# A minibinder against a Roadblock/LAMTOR2 domain-containing protein

We start with a 64-residue minibinder that lays its fourth strand along a strand of the target, a Roadblock/LAMTOR2 domain-containing protein from candidate-phyla bacteria. The binder's first strand rests against a neighbouring target helix. Every structure and binding outcome here comes from computer prediction, not measurement.

The target: MIKEILEKIMEISGVKGVEAITKDGLVIEKLFYENETSDVLGAMVAKINREMEMSIGRSTDTLPIFSTIYTNKHEVLFISKEKFIIVVLAEKNVNIGALIIQIKSVASQIQSQI

The starting design: MKDLEVPFYDPDSDNNEPVKLTFRPQSVEIKDGIATLDFRATDEDDIIILRVEIPEEQYRKIAQ

Structure prediction before any mutation:
């Protein structure tokens, strides 16, 4: 179940939320301590991902792209697969290396189930 | 690499109208088979970095 897989990311200190979204930005599953931003965040990430895929991928070879947005207070991490994107909102003090590894692992687990 | 123009939502703000930001290419670092591309945007005084990791082989296809 996708929700149980996403819970592994929430166990990392500093993570504020995780969601799986469609490539069009619709939420499939979400776990946020404060739920107010999840829809807006997903929509933003989907649009950024689309622009990157059009610029980088040249259409036919949709490769996993790992991306991080650094702002003054937060980090938004996302990984794109063929049918979904995993999006994570984290505080600046998060262990970024451990988080990246776990996001990649979670994305692979979800992809193997669908 | 071309500029990326996207609507940006500040996760720190409750009243988010999207702001159209232009992320401009800043750097590429190739290490251990991974190309890391940095794009920079400025929202007034705030610097926002978009960092993208792709396989080196994919980067070389787009750099041609």
């Amino acid at each position: 179940m996708i929700k149980e897989i996403l819970e592994k990311i929430m166990e990392i200190s500093g993570v504020k939320g995780v969601e799986a979204i469609t490539k069009d930005g619709l939420v499939i599953e979400k776990l946020f301590y404060e739920n107010e931003t999840s829809d807006v965040l997903g929509a933003m990430v989907a649009k950024i991902n689309r622009e990157m895929e059009m610029s980088i991928g040249r259409s036919t070879d949709t490769l996993p792209i790992f991306s991080t947005i650094y702002t003054n207070k937060h980090e938004v991490l996302f990984i794109s697969k063929e049918k979904f994107i995993i999006v994570v909102l984290a505080e600046k003090n998060v262990n970024i290396g451990a988080l990246i590894i776990q996001i990649k692992s979670v994305a692979s687990q979800i992809q193997s189930q669908i | 690499m071309k500029d990326l123009e996207v609507p940006f939502y500040d996760p720190d703000s409750d009243n988010n109208e999207p702001v159209k930001l232009t992320f401009r290419p800043q750097s590429v670092e190739i290490k251990d088979g991974i190309a890391t591309l940095d794009f920079r945007a400025t929202d007034e005084d705030d610097i926002i970095i978009l960092r993208v990791e792709i396989p080196e082989e994919q980067y070389r296809k787009i750099a041609q």

Along the paired strands, binder I49, R51 and E53 make backbone hydrogen bonds with target Y70, T68 and F66. Binder L4, V6, P7, F8 and Y9 cover the target helix from V40 to E51, while binder V52 and I54 meet target M52 and I56. A binder loop carrying P11 and D12 reaches target K73, H74 and L89. We compare each mutant with the incumbent, the best design so far, beginning with this one.

1. Our first mutant is M1->R + I62->A. M1 grazes target S55 and I56, and I62, in the binder's helix, leans on target I56. Computed binding is about level, so the incumbent stays. R1 finds no lasting partner, and A62 still reaches target I56, which suggests that this contact does not need a large side chain.

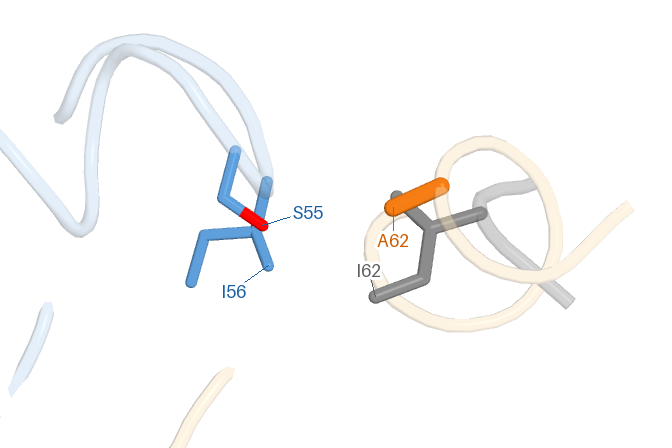
I62->A beside target S55 and I56, with the old side chain gray, the new one orange and target residues blue. Here and below, any dashes link polar atoms that lie close in one sampled model; the discussion ignores those that don't recur across predictions.

2. Next comes E5->H + Q58->T + K61->R. E5, on the first strand, brushes target E51; in the helix, Q58 rests on target I56 and K61 has no regular partner. The prediction is essentially a tie. T58 moves to target T62 and R61 forms a salt bridge with target D61, while binder D12 leaves target K73. A new charge pair does not guarantee a gain.

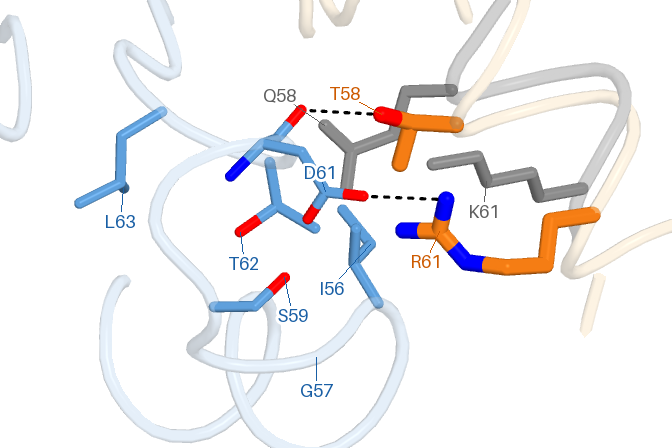
Q58->T + K61->R near target I56, D61 and T62.

3. Now take Y9->R + N16->D + I47->E. Loop residue Y9 lies against target V40, N16 has no stable contact, and I47, on the pairing strand, skims target Y70 and N72. Computed binding hardly moves. R9 still meets target V40, D16 stays free and E47 remains peripheral. These sites are probably exposed enough for water to accommodate the charges.

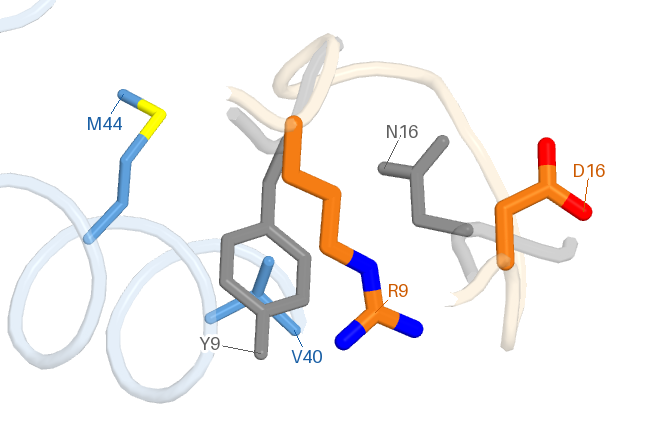
Y9->R + N16->D, shown with target V40 and M44.

4. In D12->L + V52->L, we replace a loop aspartate that touches target K73 and hydrogen-bonds to H74, and a strand valine that sits on target M52. The mutant draws level in the prediction. L12 rests on target H74 without the hydrogen bond, L52 spans target M52 and I56, and binder D10 gains a salt bridge to target K73. Gains and losses may cancel.

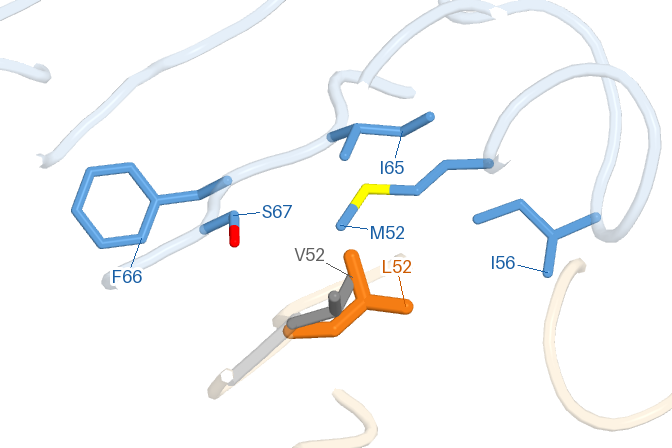
V52->L among target M52, I56 and I65.

5. M1->Y + D12->Q + V52->I changes those same contacts, along with M1's light touch on target S55 and I56. Computed binding goes down. Y1 is disengaged, Q12 meets target H74 without hydrogen bonding, and I52 stays on target M52, while binder Q58 loses target I56. Isoleucine may lack the compensating reach of leucine, though we cannot separate the three replacements.

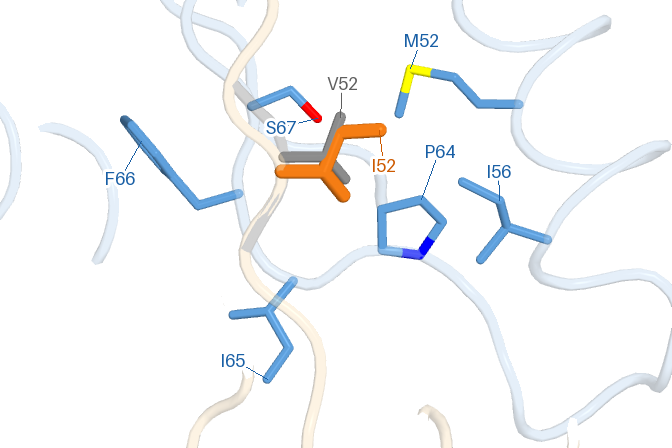
V52->I with target M52, I56 and S67.

6. Consider V52->Y + Q58->F, which puts aromatic rings where the incumbent touches target M52 and I56. It comes out behind in the prediction. Y52 contacts target M52, I65 and S67 and hydrogen-bonds to the backbone of target I48; F58 covers target I56, R58 and L63. Yet binder V6 loses target E51. Tyrosine may be too bulky to sit comfortably between the target's helix and sheet.

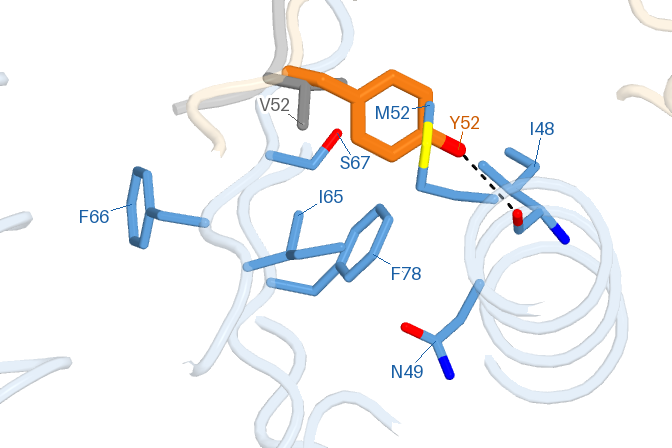
V52->Y amid target I48, M52, I65 and S67.

7. M1->I + V52->Y pairs the same replacement over target M52 with a change to the terminal methionine, which grazes target S55 and I56. Computed binding falls again. I1 makes no persistent contact, and Y52 lies against target M52, I56 and S67. Two setbacks with different companions make the tyrosine the likely cause.

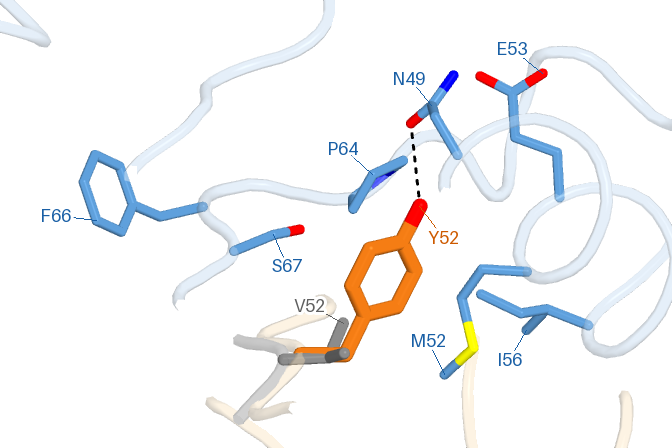
V52->Y alongside target M52, I56 and S67.

8. With M1->R + V52->R + Q58->N, we change the loosely placed terminus, the valine on target M52 and the glutamine on target I56. The prediction puts this mutant behind. R1 is free, N58 only brushes target L63, and R52 still meets target M52. Since M1->R is tolerated in mutant 1, a plausible cost is arginine's size and charge in a greasy site, though N58 may contribute.

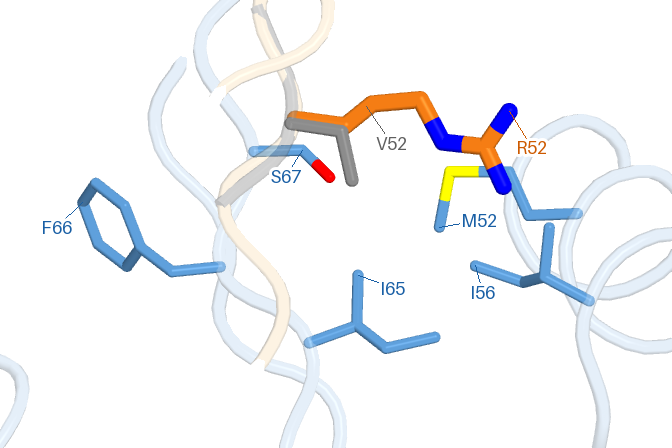
V52->R near target M52, I56 and I65.

9. Y9->F + E53->V alters the ring on target V40 and the strand glutamate that pairs with target F66 and forms a salt bridge with K104. Computed binding is about unchanged, so the starting design remains the incumbent. F9 touches target V40 and M44. V53 gives up the salt bridge but keeps the backbone pairing, apparently the more important part of this position's job.

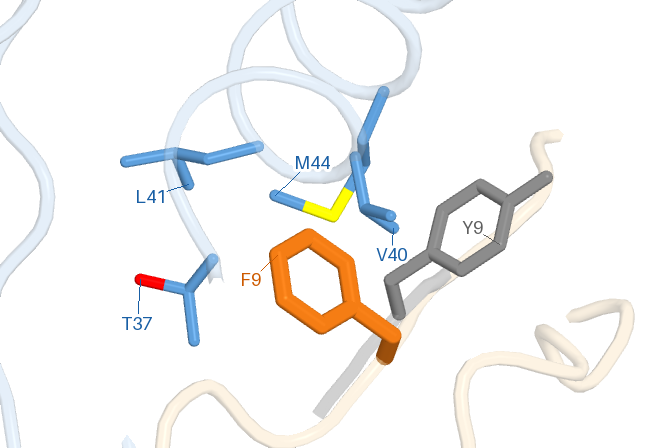
Y9->F next to target V40 and M44.

10. We turn to D46->N + I62->V. D46, at the start of the pairing strand, hydrogen-bonds to target N72, and I62 rests on target I56. This mutant comes out ahead in the prediction and becomes the incumbent. Both new residues keep the old partners, but binder P11 now also meets target T71 and H74, hydrogen-bonding to H74 through its backbone. Removing a nearby negative charge might help that loop settle, but neither replacement is tested alone.

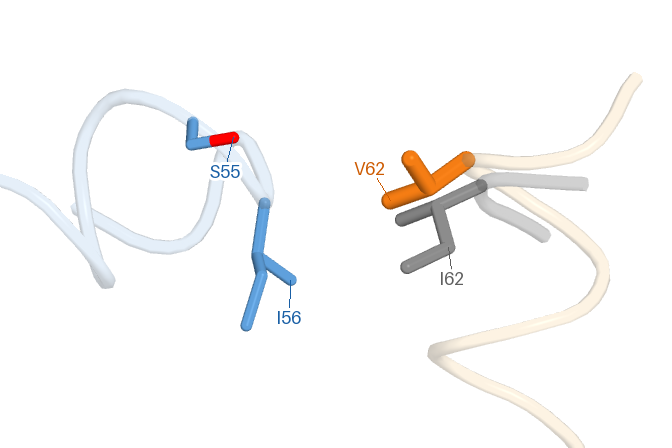
I62->V by target S55 and I56.

11. On this new background we try Y9->R + P11->Y + R40->Y. Y9 covers target V40 and M44, P11 nestles against target T71, H74 and L89, and R40, on the third strand, has no lasting contact. Computed binding drops. R9 retains only target V40, Y40 stays free, and Y11 keeps target H74 and L89 but loses the backbone hydrogen bond. Binder D12 also loses its bonds to target T71, N72 and K73. Proline's rigidity probably holds this loop in shape.

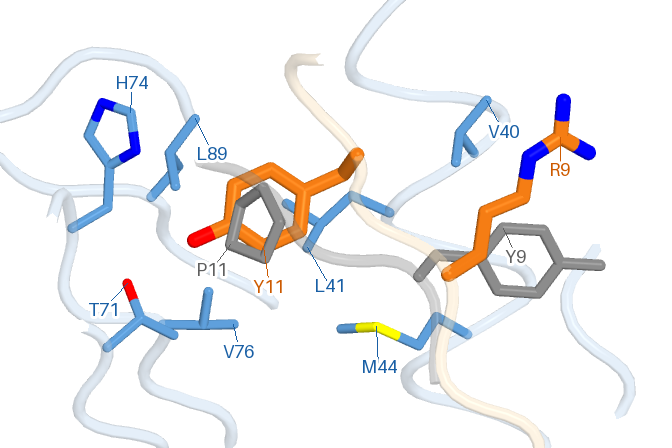
P11->Y + Y9->R near target V40, M44, H74 and L89, with the old binder laid onto the new pose.

12. Here is D12->N + L50->H + Q58->T. In the incumbent, D12 hydrogen-bonds across the target turn from T71 to H74. L50, on the pairing strand, lightly touches a mostly nonpolar patch including target I48, I69 and F78, and Q58 skims target R58 and L63. Computed binding goes down sharply. N12 holds only target H74, and binder P11 loosens too. H50 presses on target M52 and I69 and hydrogen-bonds to S67, while T58 meets target T62. Burying a polar ring and unravelling the loop's network could both be costly.

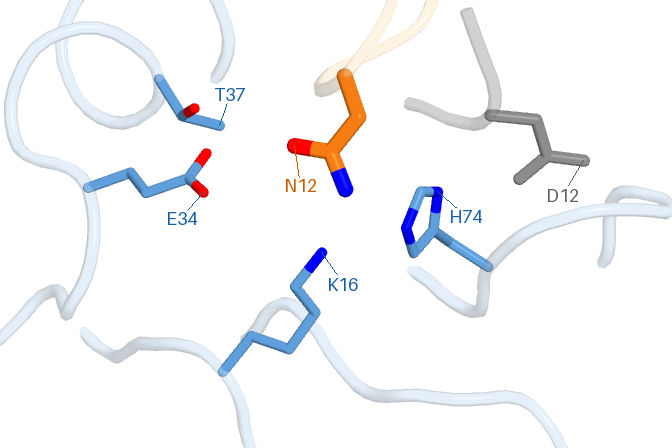
D12->N with target T37 and H74, the old binder superimposed on the new pose.

13. What about D45->G + Q58->I + V62->I? Loop residue D45 has no regular partner, Q58 lies at the edge of target R58 and L63, and V62 touches target I56. The prediction shows no real difference, and the incumbent holds. G45 stays free, I58 covers target I56 and L63, and I62 keeps target I56, but binder I54 loses it. Hydrophobic contact seems merely to be redistributed.

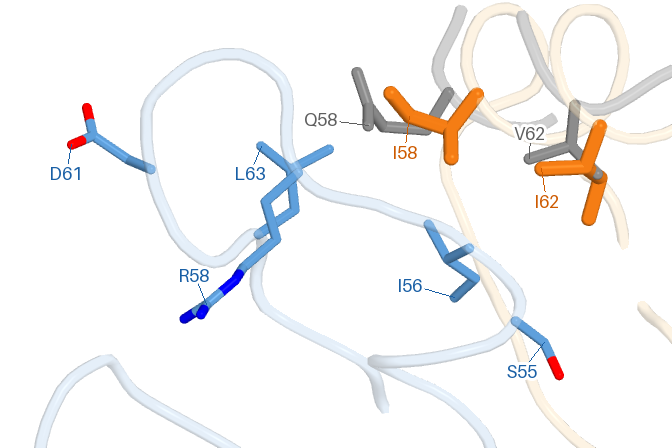
Q58->I + V62->I around target I56 and L63.

14. Next is E5->H + D10->S + F39->Y. E5 has no stable contact, loop residue D10 grazes target T71, and F39, on the third strand, sits against target M52. Computed binding goes up, and we carry all three forward. H5 brushes target E51, S10 is free, and Y39 only skims target S55 and I56, so their own contacts do not explain the gain. It may be indirect, since binder V6 now meets target E51 and binder L37 reaches target I56.

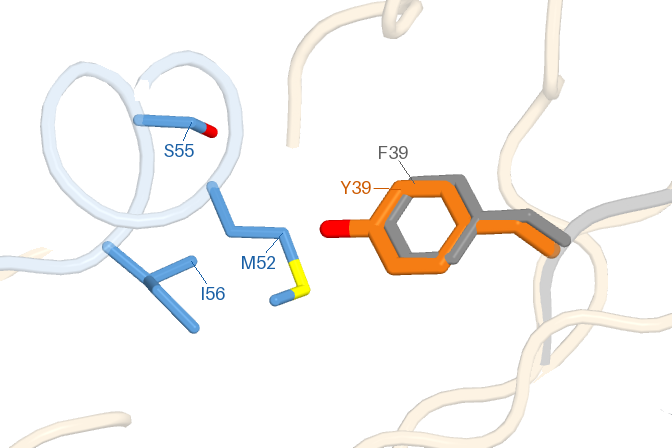
F39->Y near target M52, S55 and I56.

15. F8->W + D12->S + N46->Q changes the first-strand ring on target M44 and I69, the aspartate bonded to the target turn, and the asparagine bonded to target N72. The mutant falls behind in the prediction. W8 adds target I48 and T71, and Q46 bonds to the backbone of target N72. However, S12 disengages and binder P11 loses target T71 and H74. The loosened loop probably outweighs anything the larger ring offers.

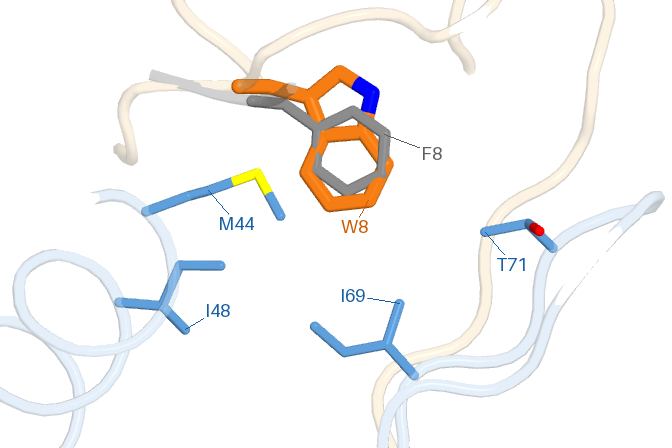
F8->W among target M44, I48, I69 and T71.

16. N16->W + N46->W + R51->Y introduces three aromatics. Loop residue N16 now touches target V40, N46 hydrogen-bonds to target N72, and R51 pairs with target T68 while lying across Y70. Here computed binding declines. W16 reaches target T37 and V40, and Y51 preserves the arginine's contacts, but W46 meets target N72 without a hydrogen bond. That lost bond is a reasonable suspect, though it is not isolated.

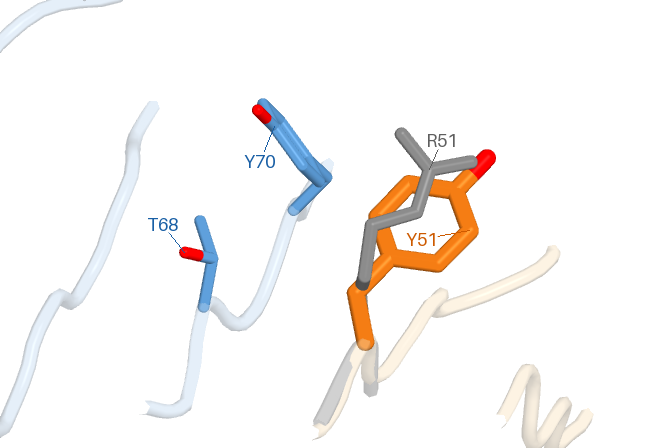
R51->Y opposite target T68 and Y70.

17. In L4->I + H5->K + Y9->R, we work along the first strand and its loop. L4 rests on target E51 and M52, H5 grazes target E51, and Y9 covers target V40 and M44. Mutant and incumbent finish about even in the prediction. I4 and K5 keep the same partners, while R9 retains only target V40. This edge appears tolerant, even though binder P11 loses its hydrogen bond to target H74.

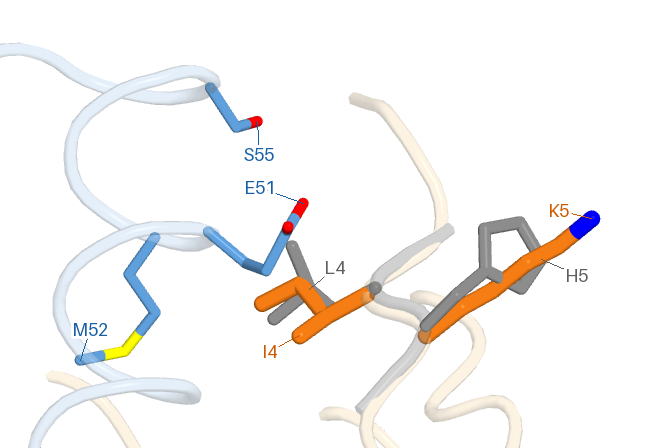
L4->I + H5->K beside target E51, M52 and S55.

18. P55->K + Q58->T sits where the pairing strand gives way to the helix. P55 lies on target L63, and Q58 hydrogen-bonds to the backbone of target I56. Computed binding holds roughly steady, so we keep the incumbent. K55 bonds to the backbone of target D61 and L63, and T58 touches target T62, while binder L37 loses target I56. The new bonds may do little more than replace bonds to water.

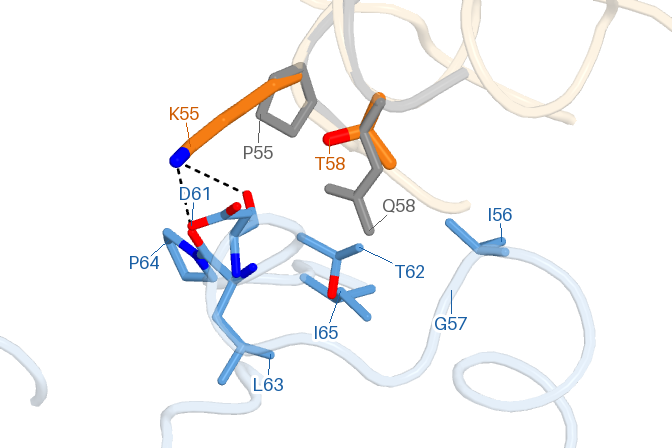
P55->K + Q58->T with target I56, D61, T62 and L63.

19. Now consider L50->D + P55->A + E57->D. L50 loosely faces a patch including target I48, M52, I69 and F78; P55 rests on target L63, which helix residue E57 just brushes. This mutant comes out far behind in the prediction. D50 pairs its backbone with target T68 and lies against Y70, A55 only grazes target L63, and D57 is free. Binder N46 also loses its bond to target N72. Most likely, the nonpolar patch cannot accommodate a charge, and the strand shifts.

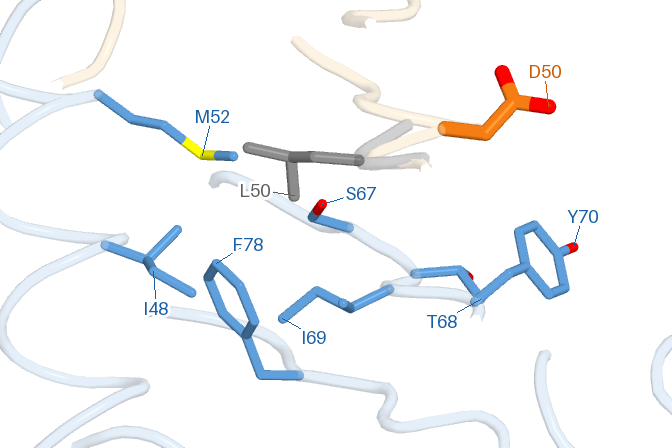
L50->D with target I48, M52, T68, I69, Y70 and F78.

The best design overall is mutant 14, which carries E5->H + D10->S + F39->Y + D46->N + I62->V. It comes out far ahead of the start in the prediction, and its interface is modelled with confidence.

Its sequence: MKDLHVPFYSPDSDNNEPVKLTFRPQSVEIKDGIATLDYRATDEDNIIILRVEIPEEQYRKVAQ

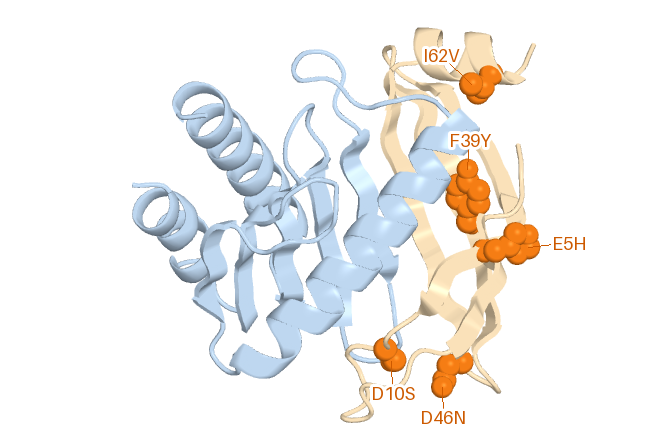
The whole final complex, with the target pale blue, the binder pale orange and the side chains that differ from the start as orange spheres.

So what does this target want from a binder? The predictions favor a strand paired through binder I49, R51 and E53 with target Y70, T68 and F66, with modest aliphatic side chains in between: leucine at 50, and valine or leucine at 52. Mutants with histidine or aspartate at 50 fall far behind, although the leucine's contacts look slight. Those with tyrosine, arginine or even isoleucine at 52 also trail, always in the company of other replacements.

At the target's T71 to H74 turn, the predictions favor binder P11 and D12, supported by a small hydrogen-bonding residue at 46, asparagine in the best design. Once the aspartate's network is in place, replacements that disturb it are best avoided. Over the target helix, the favored design keeps largely nonpolar cover from binder L4, V6, P7, F8, L37, I54 and V62. Binder positions 9, 58 and 62 accept some variety, while extra bulk or a salt bridge at the rim brings no dependable rise in computed binding.